# Reshaping a nanobody against an HPr family phosphocarrier protein

The target was an HPr family phosphocarrier protein from Eubacteriales.

Target sequence: MTKVRISFWDMDSIIKFMEITGTYSYNMELSCGNYVVDAKSVLAVFAMRTARNLELRIHSSECDDLLRDLEVYRDQWKLEHETMAIC

Starting nanobody sequence: QVQLVESGGGLVQPGGSLRLSCAASGITFDYYIMGWYRQAPGKQRELVARSLSDGTTTYADSVKGRFTISRDNDKSTVYLQMNSLKPEDTAVYYCNIIELSEDTYDAYESWGQGTQVTVSS

This is the structural model for those sequences.
């Protein structure tokens, strides 16, 4: 299982995320605290879109292709949490 | 509220083709995702194909290369072209729309009534 932290920043980023998760056959879950949802569900992902500590759980140890597509979402999370660390 | 009207289902022989249509009315939001799901007797409903608001498409592995989802230039209508049909494709096919409101951050899901597709020798 591979776990990565991600953030969304607008509606287009959410739509592109749904394309990415829909492209790959990996089982994927999006989590925040006690909530765990299917990362391929539009309703579930949209409901969690504003959470600050999202974690994508990928049920594969080899998913470099998916991780390349997610780079901008991982970079967004790092940016948001670097700002919090300054405060 | 969005209303979905499905058509195009029927009985076909294996290897045959069908084209499903789904016309939506009452869409009020800029972002919406349309898709096709199917449910065979005794099974859970499964995603078949999805047309995202940016024009991209995704497919279930079991239908890749055989089915094509498209959205016409008259927005609000989605099609599913089903080729090389197999008995395993027998199911009730449902059209689905999810509207996403950027302004209020609400999501609204609507389903069609379903159309039967039967593939039998």
């Amino acid at each position: 299982m591979t776990k990565v932290r991600i953030s969304f920043w607008d509606m287009d980023s959410i739509i592109k995320f749904m394309e990415i998760t829909g492209t790959y056959s990996y089982n994927m879950e999006l989590s925040c605290g006690n909530y765990v949802v299917d990362a391929k569900s539009v309703l579930a992902v949209f409901a969690m879109r504003t959470a600050r500590n999202l974690e994508l759980r990928i049920h594969s140890s080899e998913c470099d292709d998916l991780l390349r597509d997610l780079e901008v979402y991982r970079d967004q999370w790092k940016l948001e949490h670097e700002t919090m660390a300054i405060c | 509220q969005v209303q979905l009207v499905e058509s195009g289902g029927g009985l076909v022989q294996p290897g045959g083709s069908l084209r499903l249509s789904c016309a939506a009315s009452g869409i009020t939001f800029d972002y919406y995702i349309m898709g096709w799901y199917r449910q065979a007797p005794g099974k859970q409903r499964e995603l078949v194909a999805r047309s995202l608001s940016d024009g991209t498409t995704t497919y279930a592995d079991s239908v890749k290369g055989r089915f094509t989802i498209s959205r016409d230039n008259d927005k609000s209508t989605v099609y599913l072209q089903m080729n090389s049909l197999k008995p395993e494709d027998t199911a009730v096919y449902y059209c689905n729309i999810i509207e996403l409101s950027e302004d209020t951050y609400d999501a609204y899901e609507s389903w069609g009534q379903g159309t039967q597709v039967t593939v039998s020798s």

All structures and binding outcomes described here were predicted by computer, not measured.

## The CDR3 edge and CDR1

The first mutant carried p.Thr104Val (numbering is sequential along each chain), at a CDR3 threonine with no lasting contact to the target. It ranked lower than the starting nanobody, which remained the template, the best design so far. No reliable binding pose emerged, so contacts could not explain the result.

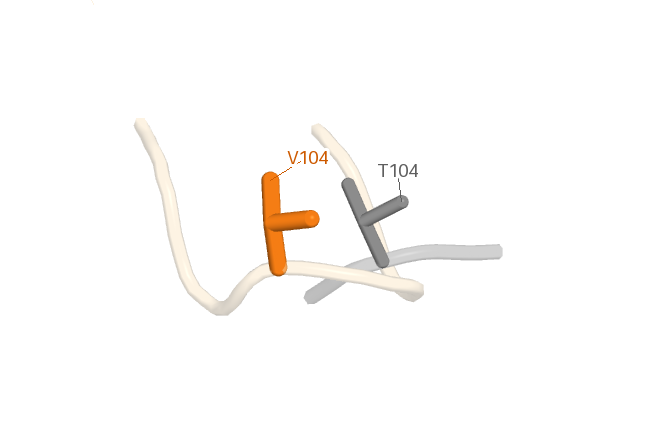
Close-up of p.Thr104Val, with the old side chain gray and the new one orange; target residues, otherwise blue, are too distant to appear. The close-ups each come from a single predicted structure, whose polar contacts are dashed; some don't hold up in repeat predictions, and the text doesn't count them.

In CDR1, p.Tyr31Ile replaced a tyrosine that lay against target Met11 and hydrogen-bonded to target Asp12. This mutant ranked higher and became the template. Ile31 kept the Met11 contact without the hydrogen bond, while binder Asp54 lost contact with target Ile15. A compact aliphatic side chain may have suited the methionine well enough to outweigh those losses.

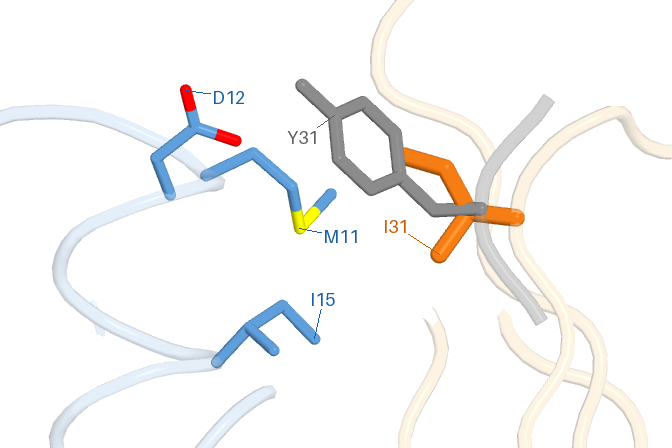
The p.Tyr31Ile site with target Met11, Asp12 and Ile15.

## CDR2 and the hydrophobic patch under CDR3

Binder Thr58 rested on target Glu19 and Gly22 before p.Thr58Asn. The mutation was predicted to improve binding and was carried forward. Asn58 stayed against Gly22 and hydrogen-bonded to the Glu19 backbone, and binder Arg50 gained a hydrogen bond to the backbone of target Met18. Glycine leaves the nearby main chain of a helix relatively exposed, which probably let the amide reach it.

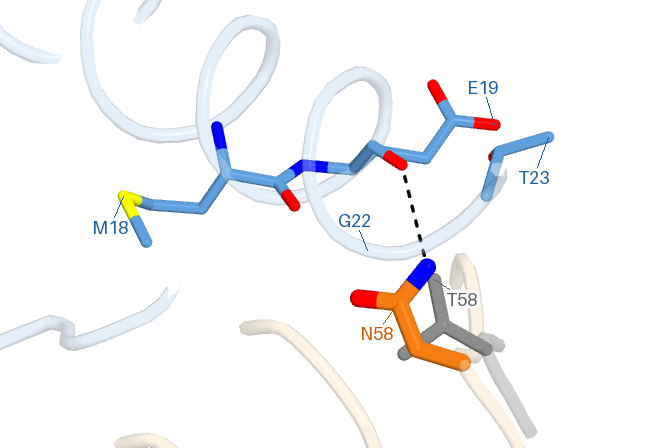
The p.Thr58Asn site with target Met18, Glu19, Gly22 and Thr23.

In CDR3, p.Leu100Met altered a leucine nestled among target Met11, Val42 and Phe46. The mutant underperformed the template in silico. Met100 touched the same residues, so the contacts alone gave no explanation. Branched leucine may have filled this hydrophobic patch better than flexible methionine.

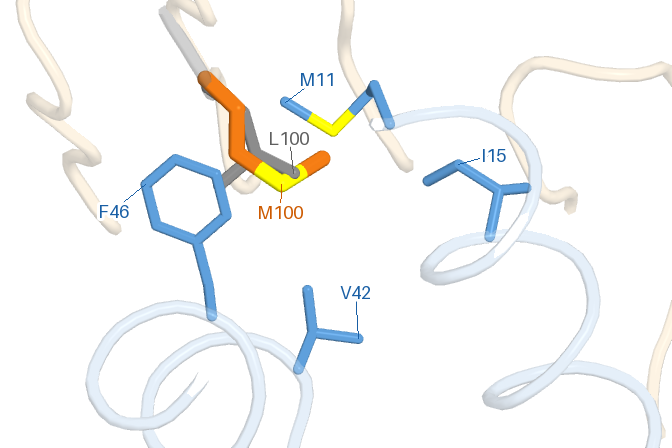
The p.Leu100Met site with target Met11, Ile15, Val42 and Phe46.

The mutation p.Tyr59Asp replaced a CDR2 tyrosine that only grazed target Gly22. The ranking was essentially unchanged, and the template was retained. Asp59 made no persistent contact, suggesting that this position contributed little to the interface.

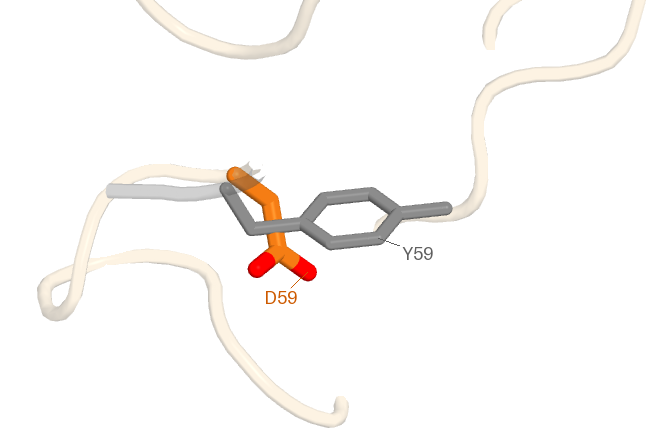
The p.Tyr59Asp site, with no target residue near enough to draw.

With p.Ser53Ala, a CDR2 serine that brushed target Ile15 lost its hydroxyl. The mutant ranked lower than the template. Ala53 made the same faint contact, so any role of the hydroxyl may have been in shaping the loop.

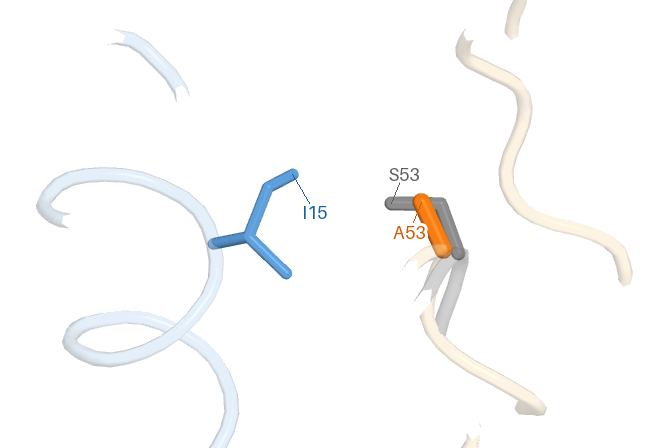
The p.Ser53Ala site with target Ile15.

The same serine, at the fringe of target Ile15, was exchanged for a larger polar residue in p.Ser53Asn. This was predicted to impair binding, and serine stayed. Asn53 had no stable contact with the target. Polarity alone apparently could not replace the particular size and geometry of serine.

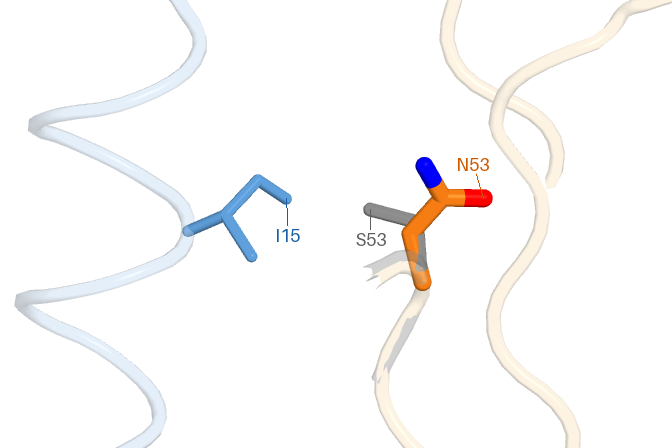
The p.Ser53Asn site with target Ile15.

Next, p.Asn58Lys replaced the amide that bonded to the target's Glu19 backbone and sat on Gly22. The mutant ranked far lower than the template and could not be placed on the target with confidence. A long, charged lysine probably could not reproduce the close fit of asparagine against the helix.

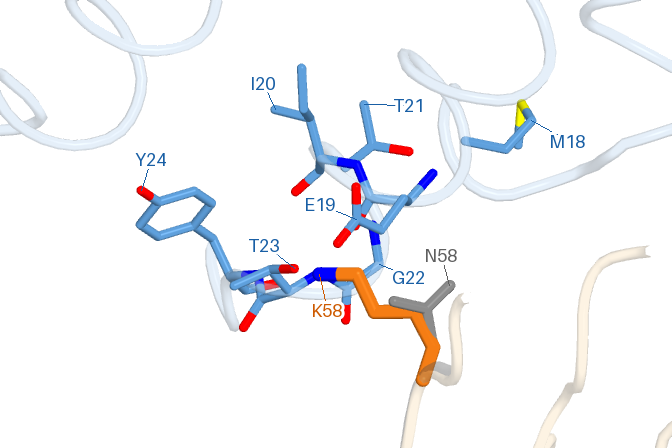
The p.Asn58Lys mutant laid onto the template's pose, with target Met18 through Tyr24.

Binder Leu52, which lay across target Met18 and Glu19, was shortened by p.Leu52Val. In silico, this mutant underperformed the template by a wide margin. Val52 still met Glu19 but no longer reached Met18. Both side chains are hydrophobic, so the extra length of leucine was probably what mattered.

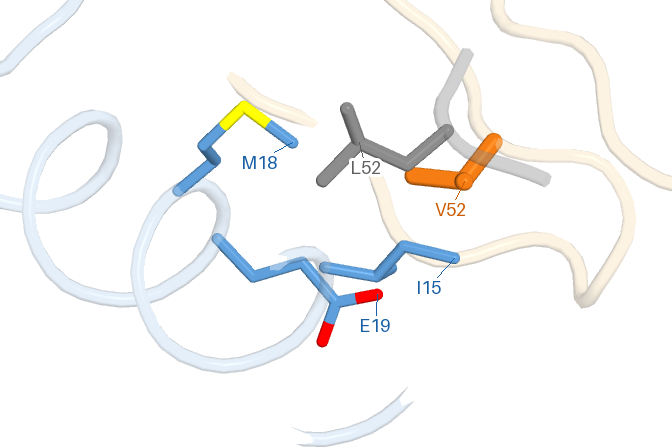
The p.Leu52Val site with target Ile15, Met18 and Glu19.

## Around target Val42, Met11 and Met18

In CDR1, p.Ile33Gln put a polar side chain where isoleucine had leaned on target Val42. It ranked lower than the template. Gln33 only skimmed Val42, and the nanobody shifted. Binder Tyr32 now met target Met18 and Val42, and binder Asp54 met target Glu19. However, binder Ile31 left target Met11, and target Met18 lost both its hydrogen bond from binder Arg50 and its contact with binder Leu52. The new contacts apparently did not make up for those displaced.

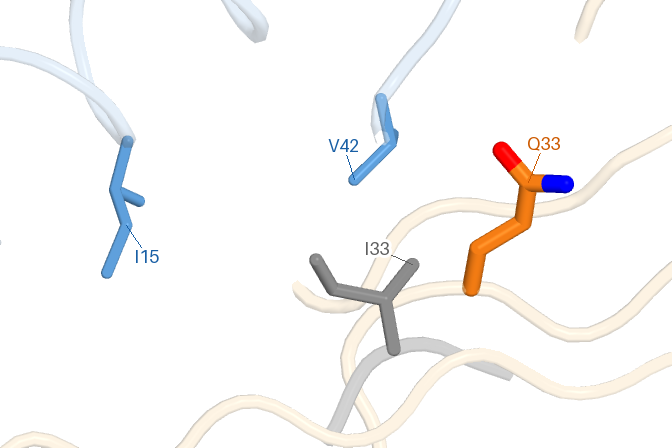
The p.Ile33Gln site with target Ile15 and Val42.

The mutation p.Glu102Ile changed a CDR3 glutamate that touched target Met11 and, in this template, hydrogen-bonded to its backbone. It was predicted to impair binding severely and was not kept. Ile102 still touched Met11, but its side chain could not form the hydrogen bond. That loss, perhaps along with placing a hydrophobic group in a polar setting, was a likely cause.

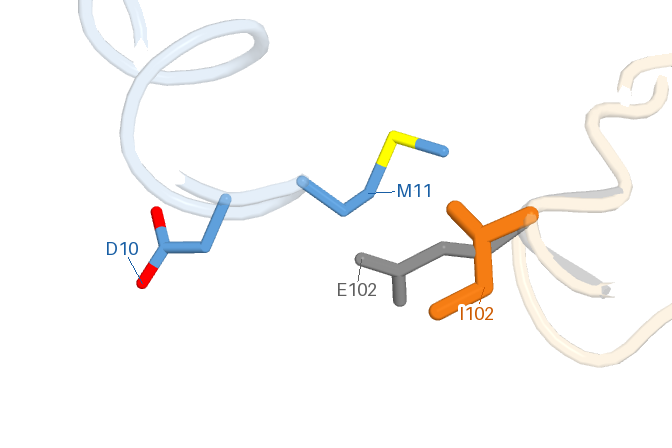
The p.Glu102Ile site with target Asp10 and Met11.

Binder Arg50 hydrogen-bonded to the backbone of target Met18 and Lys40, and p.Arg50Lys exchanged it for another basic residue. The mutant ranked far below the template, and its pose was uncertain. Charge alone seemed insufficient: the broad guanidinium group of arginine can bridge separate backbone carbonyls more readily than the amine of lysine.

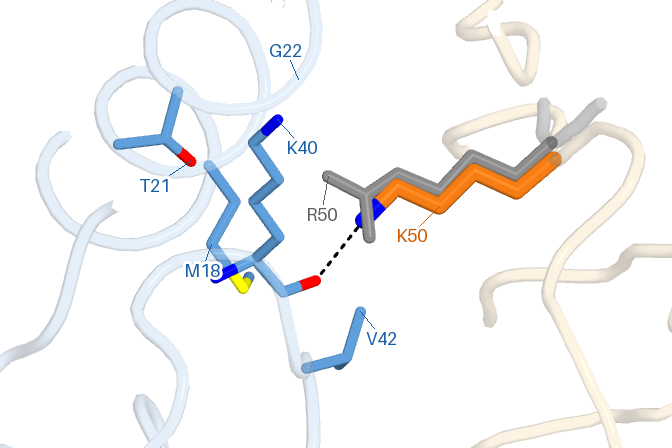
The p.Arg50Lys site with target Met18, Gly22, Lys40 and Val42.

## CDR3 beside target Arg49

In p.Tyr105Pro, proline replaced a CDR3 tyrosine that lay against target Arg49. The mutant outperformed the template in silico and took its place. Pro105 made only glancing contact with target Phe46 and Arg49, but the backbone of binder Thr104 gained a hydrogen bond to Arg49. Binder Ile33 lost its contact with target Val42. Proline restricts the main chain, and it may have held the loop in a shape suited to the new bond.

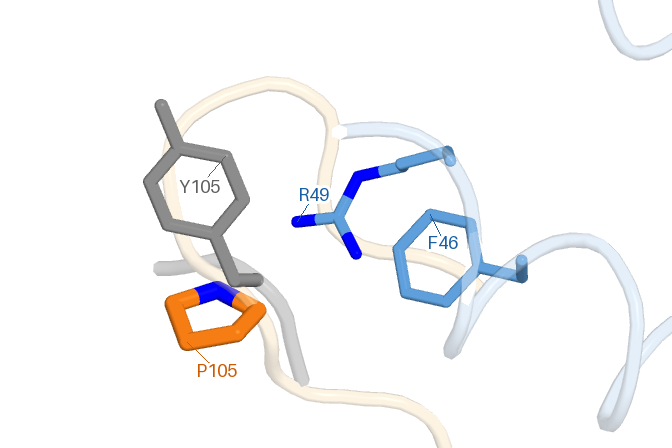
The p.Tyr105Pro site with target Phe46 and Arg49.

## CDR1 and CDR2 along the target helix

The mutation p.Ser53Tyr placed an aromatic ring where serine lightly touched target Ile15. It ranked far lower than the new template. Despite its size, Tyr53 formed no lasting target contact. Since alanine and asparagine had also ranked lower, serine plausibly supported the local loop structure, although the contacts did not establish this.

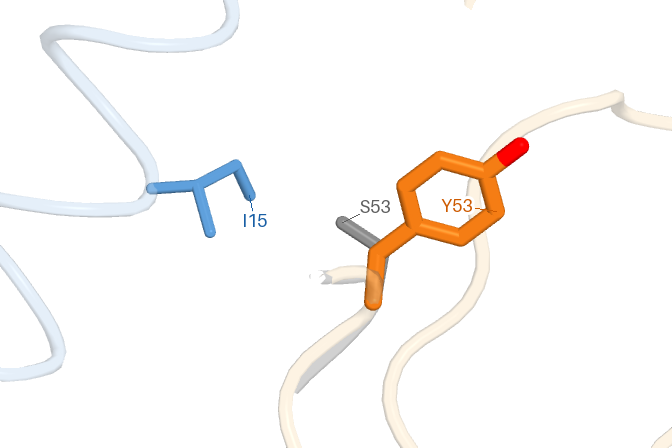
The p.Ser53Tyr site with target Ile15.

Binder Ile31, in contact with target Met11, was changed by p.Ile31Phe. This mutant underperformed in silico, so isoleucine stayed. Phe31 also lay against Met11, leaving no lost contact to blame. Isoleucine had now outranked both tyrosine and phenylalanine, suggesting a better fit for a compact aliphatic group than for a ring.

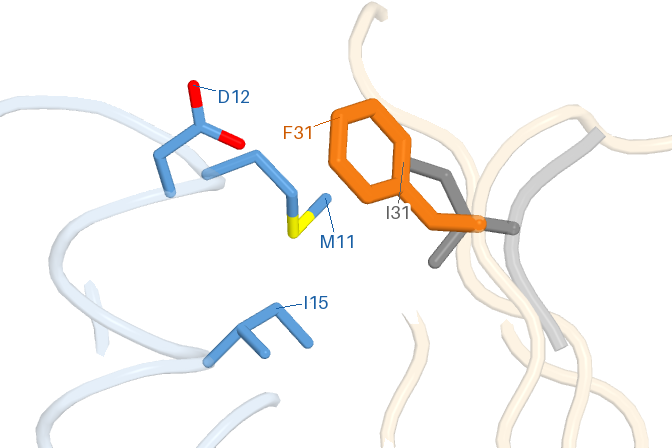
The p.Ile31Phe site with target Met11, Asp12 and Ile15.

With p.Arg50Asn, a neutral amide replaced the arginine that linked the backbone of target Met18 and Lys40. The change was predicted to impair binding greatly, and the template stood. No dependable pose was found. As with lysine, the likely reason was the loss of arginine's combined reach and hydrogen-bonding geometry.

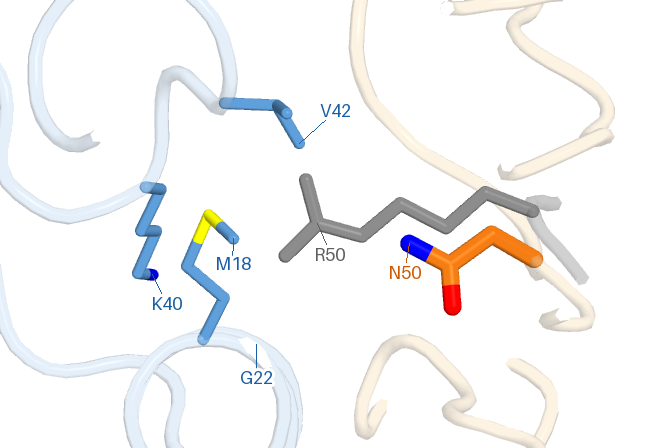
The p.Arg50Asn site with target Met18, Gly22, Lys40 and Val42.

## The interface as a whole

The best design overall carried p.Tyr31Ile + p.Thr58Asn + p.Tyr105Pro. It ranked far higher than the starting nanobody, and its interface was predicted with confidence.

Final sequence: QVQLVESGGGLVQPGGSLRLSCAASGITFDIYIMGWYRQAPGKQRELVARSLSDGTTNYADSVKGRFTISRDNDKSTVYLQMNSLKPEDTAVYYCNIIELSEDTPDAYESWGQGTQVTVSS

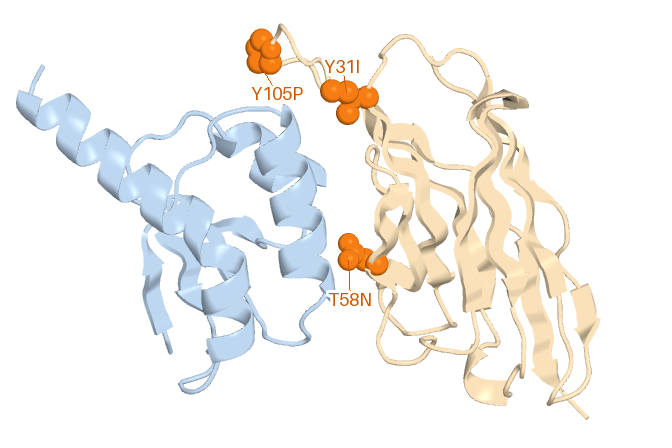
The final complex, with the target pale blue, the binder pale orange and the side chains of p.Tyr31Ile + p.Thr58Asn + p.Tyr105Pro as orange spheres.

The predictions favored a binder that hydrogen-bonded to the target's backbone while covering its hydrophobic side chains. In CDR2, that meant Arg50 reaching the backbone of target Met18 and Lys40, Asn58 bonding to that of target Glu19, and Leu52 being long enough to touch Met18. Branched aliphatic residues were preferred at binder position 31, against target Met11, and position 100, among target Met11, Val42 and Phe46. Proline was favored at binder position 105, beside the Thr104 backbone that bonded to target Arg49. Binder Asp54, Thr56, Ile98, Ala107 and Glu109 completed the final interface, but their preferences were not tested.

The predictions argued most strongly against replacing binder Arg50, shortening Leu52, or introducing lysine at 58, tyrosine at 53 or isoleucine at 102. They also disfavored aromatic rings at 31 and methionine at 100. Binder Ile33, Ser53 and Glu102 were not among the final design's main contacts, and Thr104 bonded through its backbone, yet every substitution tried at these positions ranked lower. A side chain with little visible contact was not necessarily free to change.